# Side-chain replacements in a minibinder against a plasmid stabilization protein

An arginine on a helix of the target, a plasmid stabilization protein from Actinomycetota, offered both a charge to pair with and a long side chain to lie against. Nearby ran an exposed strand edge.

Target sequence: MDRVLLATRAARDLRRLGPGPELDRIEAALRRLGDDEAKLDIKPLTGSAPWLRLRVGDWRIVFRPAEEALLVARIIHRSELQQAVRTLE

Starting binder, 91 residues: MSEEFEKLFEAVEEAEEKVKELLKEKGYTLQDMGFILEPGNTARVVAIAVKDGKSKAIESPKFPASKSREEMPELVKKMFALLDVVPYSEQ

Predicted complex (target, then binder):
């Protein structure tokens, strides 16, 4: 079980998304990410180790392991993923 | 998104520049800053600091999300009290 650390940029991404069923699904996925990863659609981001992405419908939760937590850096639409990956460190 | 979440986010965002400056004074780079939401509308603030290619995390104690702005100066002070105590981790 891992704690989920929400970076300020990811919190800003959530604010942009706004209320609705997509936000509800993303929040549920974030809770499951911390509690039980077994049924989650997680894959590495090719060429961007140690970054991973969790798929939630058309949305991508970009995260990495960090200091006894999972650091969530971005929560973005799949169409924005390639551009967002270029800004990861 | 709740009003408490918005206030927490704004308080952490406002503190980020100060934390970055304080870390720089001690030879660290702020890699990331954010927060962990916990049950009962509580939170923790976390900063990940890097020096000489090694990282460490400094965390605040748990605090009520509704009091984020009021408590942030003391929270930052408590986080920095841990800076020399917390071990590095790499990668």
């Amino acid at each position: 079980m891992d704690r989920v650390l929400l970076a300020t940029r990811a919190a800003r991404d959530l604010r942009r998304l706004g209320p609705g069923p997509e936000l509800d699904r993303i929040e549920a996925a974030l809770r499951r990410l911390g509690d039980d990863e077994a049924k989650l659609d997680i894959k590495p981001l090719t060429g961007s180790a140690p970054w991973l992405r969790l798929r939630v419908g058309d949305w991508r939760i970009v995260f990495r392991p960090a200091e006894e937590a999972l650091l969530v850096a971005r929560i973005i639409h799949r169409s924005e993923l390639q551009q967002a990956v270029r800004t990861l460190e | 998104m709740s009003e408490e979440f918005e206030k927490l986010f704004e308080a952490v965002e406002e503190a980020e520049e100060k934390v970055k400056e304080l870390l720089k004074e001690k030879g660290y780079t702020l890699q990331d800053m954010g927060f962990i939401l916990e049950p009962g509308n509580t939170a923790r603030v976390v900063a990940i600091a890097v020096k000489d290619g090694k990282s460490k995390a400094i965390e605040s104690p748990k605090f009520p999300a509704s009091k984020s702005r009021e408590e942030m100066p003391e929270l930052v002070k408590k986080m920095f009290a841990l800076l020399d105590v917390v071990p590095y981790s790499e990668q």

The binder's first strand paired with the target backbone at L6 and T8, while its first helix covered target A11, R12 and R15. All structures and outcomes here were computed, not measured. Each design was made from the best one so far, called the reference.

## K62P, E71L and E90K

With K62P, E71L and E90K in place, the binder was predicted to outbind the starting design. None of these positions, in loops and the second helix, held a steady target contact before or after, so contacts did not explain the gain. All three replacements were carried into the new reference.

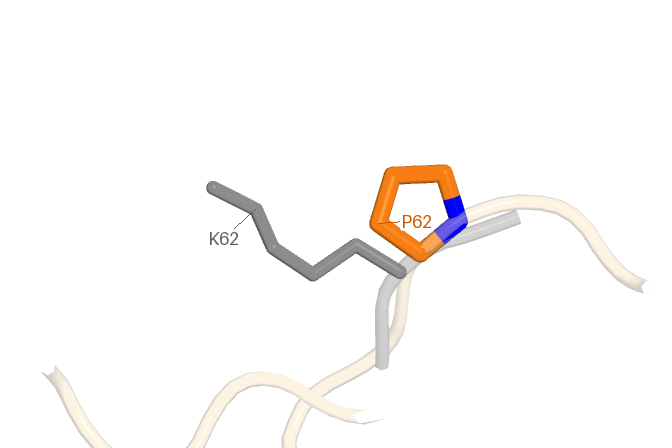
K62P, with the old side chain gray and the new one orange; target residues, blue elsewhere, were too distant to draw. Dashes in these pictures mark polar contacts in a single prediction; the text goes by what most predictions agree on, which may be fewer bonds.

## E10R and E13K

In the E10R/E13K variant, predicted recognition of the target was far poorer than in the reference. Binder E10 and E13, on the first helix, had formed salt bridges with target R15 and R12, respectively. Reversing their charges probably turned attraction into repulsion.

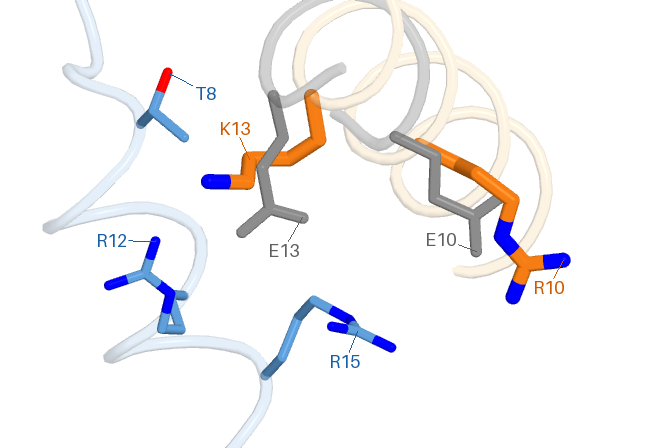
E10R and E13K with target T8, R12 and R15.

## F9V, I36V and S89E

For predicted binding, F9V with I36V and S89E was strongly detrimental. On the binder's helix, V9 reached target A11 and R15 but lost the ring's contacts with T8 and R12. Binder V36 kept its partners, while loop residue E89 traded a hydrogen bond to target E67 for a likely repulsion.

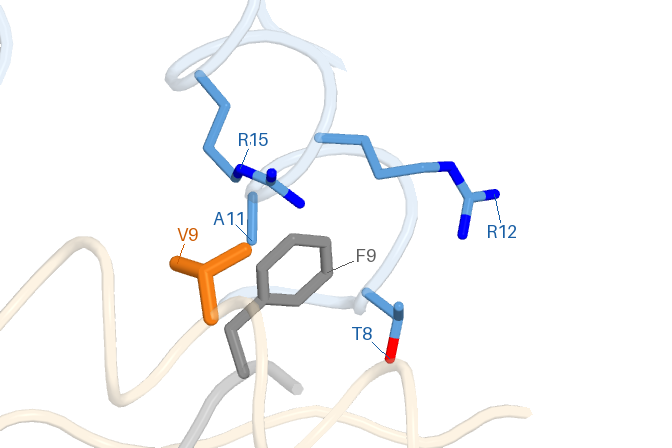
F9V with target T8, A11, R12 and R15.

## F9R and S89K

With F9R and S89K, the binder was predicted to underperform the reference. Binder R9 packed only against target A11 and brought positive charge near R15, presumably a poor substitute for a neutral ring. Binder K89 rested against target E67 without the serine's hydrogen bond.

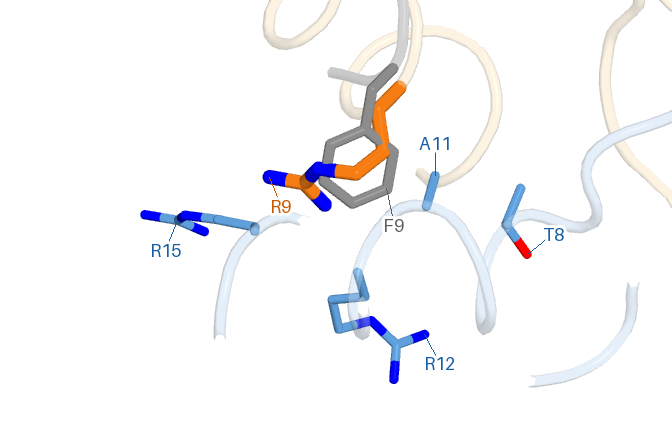
F9R with target T8, A11, R12 and R15.

## E6Q and E59P

In the E6Q/E59P variant, modelled recognition fell far below the reference. Binder Q6 only grazed target R15, and P59 left target R3, so both salt bridges disappeared. Proline, which lacks a backbone amide hydrogen, may also have disturbed the binder's third strand.

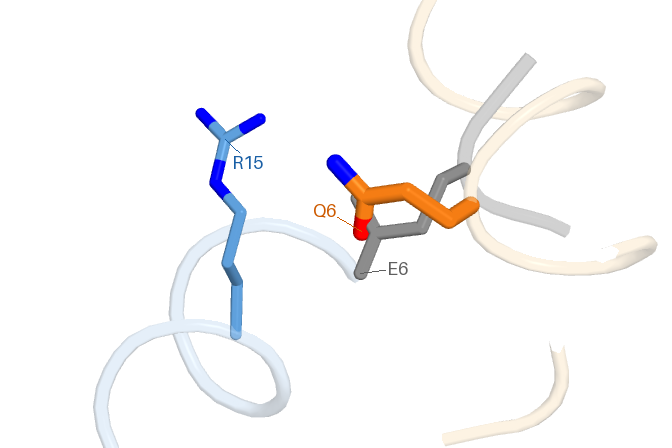
E6Q with target R15.

## E10G, K56Y and E59R

For computed binding, E10G with K56Y and E59R was very harmful. The original salt bridges from these positions to target R15 and R3 vanished, and binder Y56 made no steady contact. Binder E38 took over pairing with target R3, apparently without making up the loss.

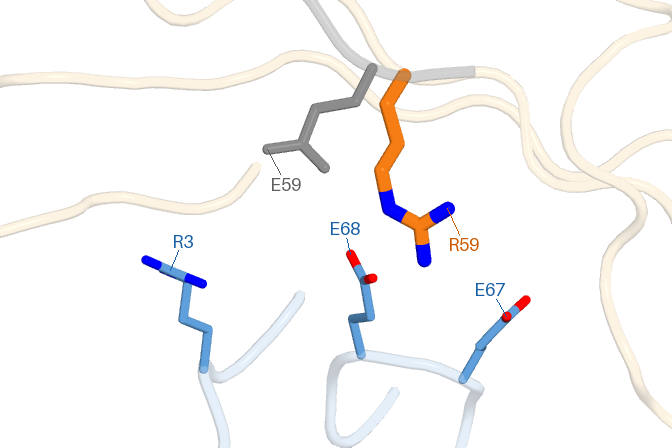
E59R with target R3, E67 and E68.

## F9W and D32W

With F9W and D32W in place, the binder was expected to fall far short of the reference. Despite its size, binder W9 lost target T8 and R12. On the first strand, W32 spread beyond target L71 to A7, W51 and A73, so wider contact did not guarantee a better fit.

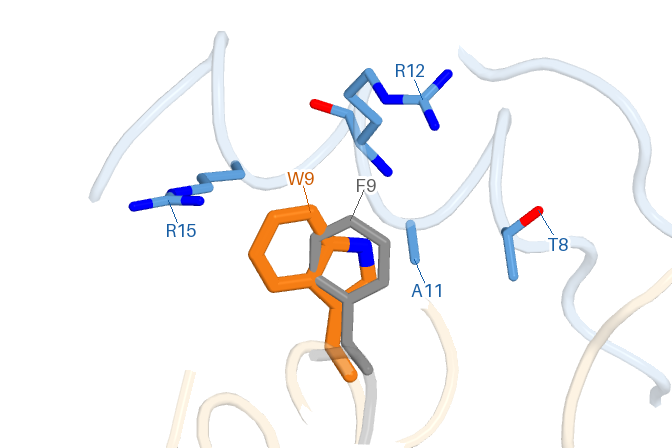
F9W with target T8, A11, R12 and R15.

## F9L and I36V

In the F9L/I36V variant, predicted recognition was about equal to that of the reference, which was retained. Binder L9 preserved packing against target T8, A11, R12 and R15, as V36 did against target R3 and L5. This suggested that position 9 needed a well-fitting hydrophobic group more than aromaticity.

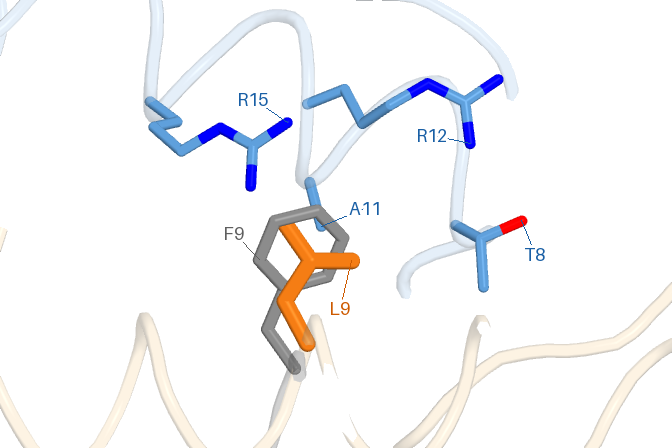
F9L with target T8, A11, R12 and R15.

## F9M and V46L

As far as modelled binding went, F9M with V46L was detrimental. Flexible binder M9 exchanged target T8 and R12 for L14, while L46, on the second strand, stayed against target L5. The binder shifted, and its E6 and E13 lost their salt bridges, which plausibly contributed.

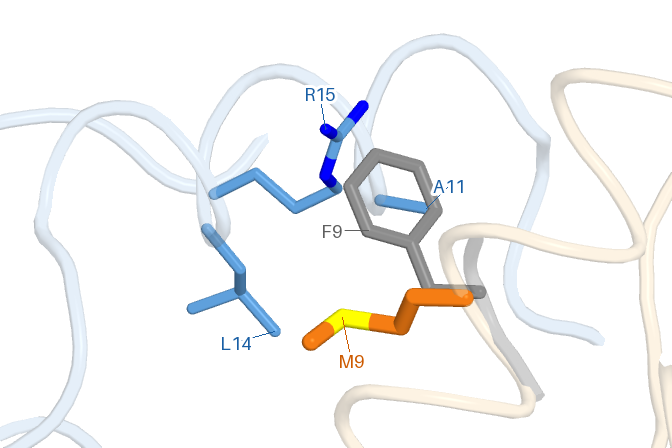
F9M with target A11, L14 and R15, the old binder laid onto the new pose.

## V12L, E16D and F35M

With V12L, E16D and F35M, the binder was predicted to trail the reference by far. On its helix, L12 still met target T8, but the shorter D16 lost the hydrogen bond there. Binder M35 kept its strand pairing with target L6 yet no longer covered A11. Either loss could have mattered.

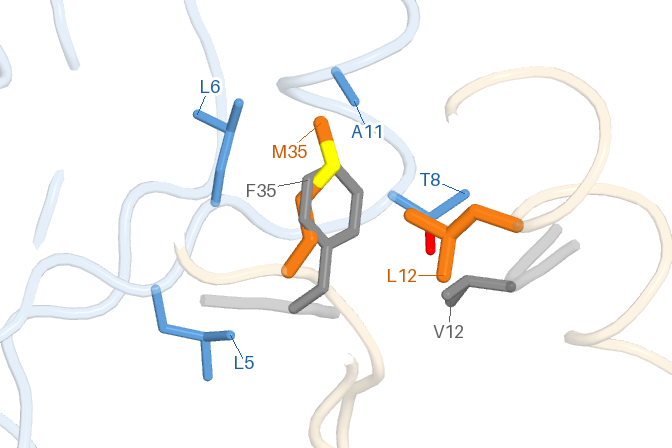
F35M and V12L with target L5, L6, T8 and A11.

## G34W, F35L and K56R

In the G34W/F35L/K56R variant, computed recognition was far poorer than in the reference. No reliable placement emerged, leaving the new contacts unknown. Binder G34 had lain lightly along target L5 through T8, where tryptophan may have had no room.

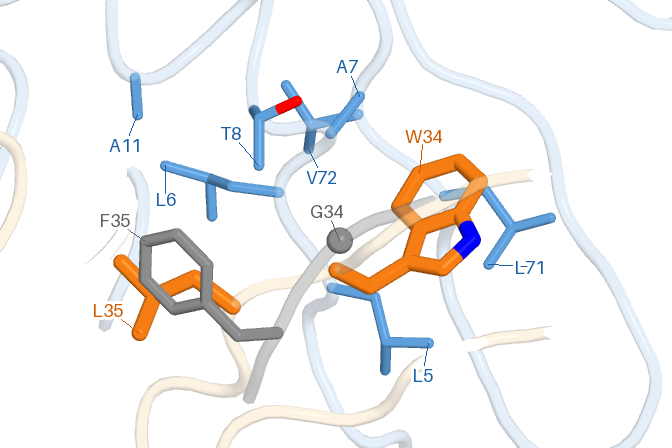
G34W and F35L with target residues including L5, L6, A7 and T8.

## F9R and F35M

For predicted binding, F9R with F35M was detrimental. Binder R9 again approached the like charge of target R15, while M35 held its backbone pairing but packed against target T8 and A11 instead of L6 and A11. The milder decline suggested that F35M alone did not explain the large loss in its earlier combination.

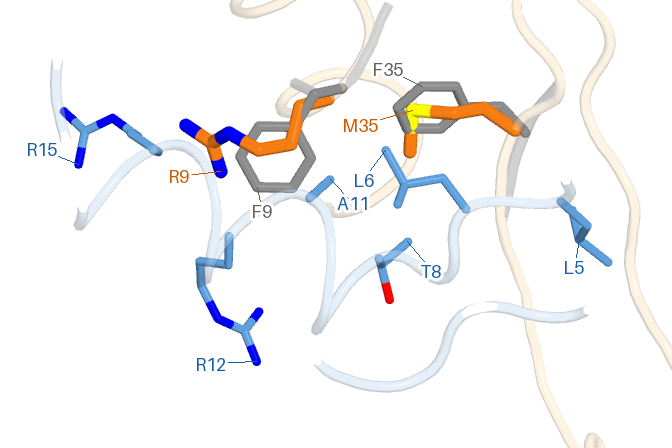
F35M and F9R with target L5, L6, T8, A11, R12 and R15.

## F35I and I48F

With F35I and I48F in place, the binder was expected to bind far less well than the reference. Binder I35 kept its backbone pairing but lost the packing against target L6 and A11, while F48, on the second strand, settled against target L5. The pose shifted, perhaps because bulk had moved across the sheet.

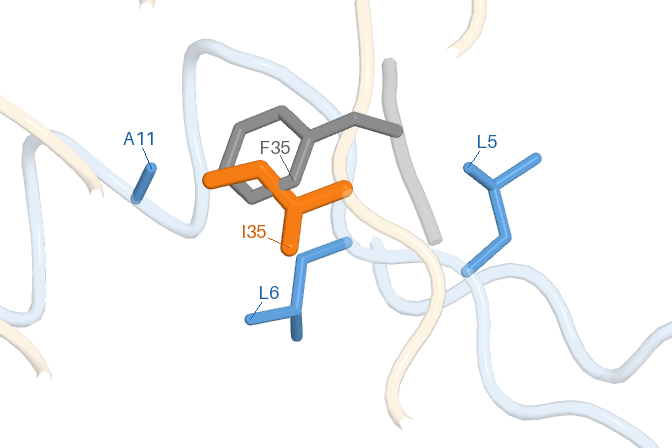
F35I with target L5, L6 and A11.

## I36W and K56N

In the I36W/K56N variant, modelled recognition was much poorer than in the reference, and the binder could not be placed with confidence. Binder I36 had nestled against target R3 and L5, whereas K56 had only brushed target E67. Crowding by tryptophan therefore seemed the likelier cause.

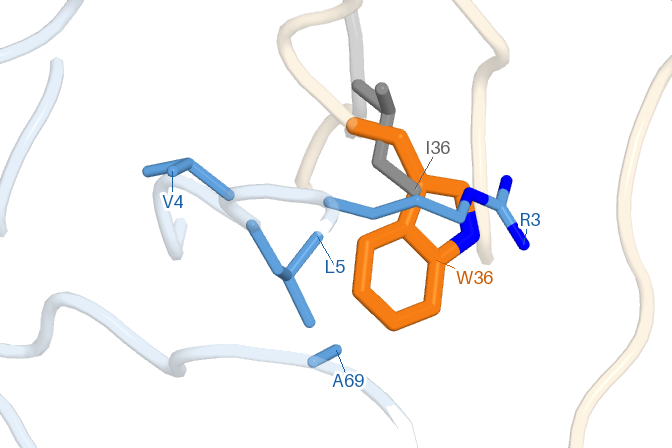
I36W with target R3, V4, L5 and A69.

## E10D, E13N and Q31H

As far as computed binding went, E10D with E13N and Q31H was harmful. Binder D10 kept the salt bridge to target R15, but neutral N13 left target R12 for A11, and H31 lost the glutamine's hydrogen bond to target R64. The binder shifted, possibly for want of these polar anchors.

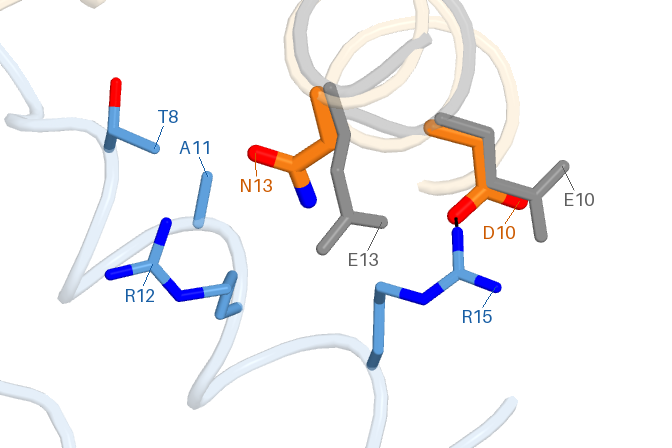
E13N and E10D with target T8, A11, R12 and R15, the old binder laid onto the new pose.

## F5L and E10K

With F5L and E10K, the binder was predicted to underperform the reference. Its helix residue F5 had covered target L6, A11 and L14, whereas leucine merely skimmed target E27. Binder K10 gave up the salt bridge to target R15, so lost packing and lost attraction may both have counted.

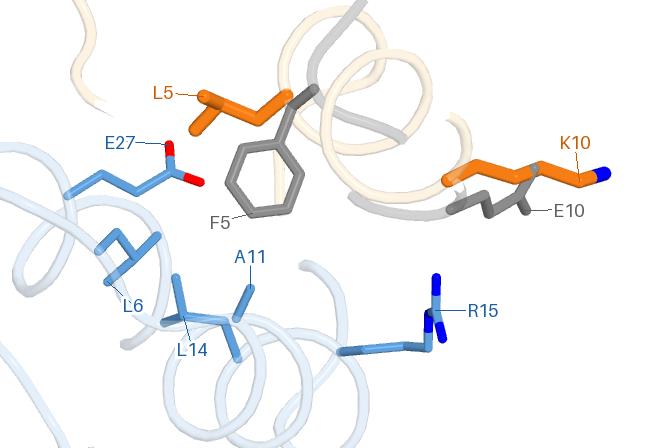
F5L and E10K with target L6, A11, L14, R15 and E27.

## E16D, Q31M and F35V

In the E16D/Q31M/F35V variant, predicted recognition was far below the reference. Binder D16 and M31 lost the hydrogen bonds to target T8 and R64, respectively. Binder V35, like isoleucine earlier, kept only the backbone pairing, probably being too short to cover target L6 and A11.

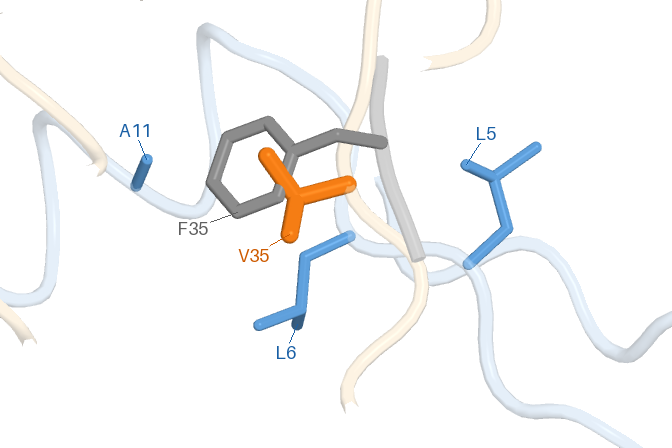
F35V with target L5, L6 and A11.

## D32A and Y88F

For predicted binding, D32A with Y88F was beneficial, and both replacements joined the reference. Binder position 32 touched target L71 before and after, loop position 88 had no steady contact either way, and binder E6 regained packing against target R15. Alanine may have suited a nonpolar neighbor better than aspartate did, but neither replacement was tested alone.

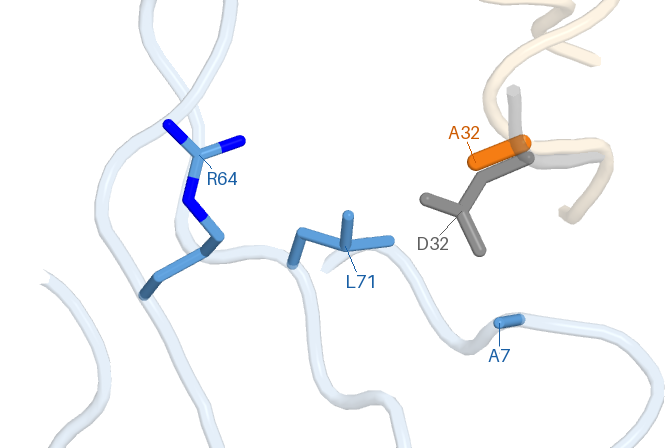
D32A with target A7, R64 and L71.

## K62P, E71L, E90K, D32A and Y88F together

The best design combined these replacements. It had a confidently modelled interface and was predicted to bind far better than the start.

Final sequence: MSEEFEKLFEAVEEAEEKVKELLKEKGYTLQAMGFILEPGNTARVVAIAVKDGKSKAIESPPFPASKSRELMPELVKKMFALLDVVPFSKQ

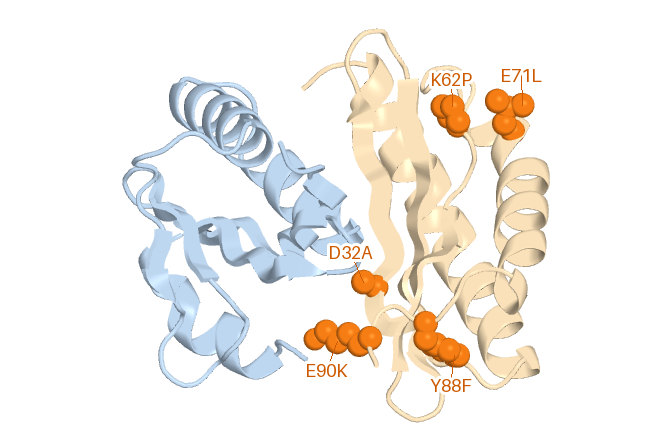
The final complex, with the target pale blue, the binder pale orange and side chains changed from the start as orange spheres.

The predictions favored a binder strand paired with target L6 and T8 through positions 35 and 33, surrounded by closely fitting hydrophobic side chains. In the binder, that meant phenylalanine at 5 and 35, phenylalanine or leucine at 9, isoleucine or valine at 36, and possibly alanine at 32. Around this core they favored acids at binder 6, 10, 13 and 59, facing target R15, R12 and R3, and hydrogen bonds from binder E16, Q31 and S89 to target T8, R64 and E67.

Because replacements always came in groups, these preferences remained inferences. The predictions argued against positive charge near the target's arginines, negative charge beside target E67, shorter side chains at binder 16 and 35, and tryptophan at binder 9 or along the pairing strand.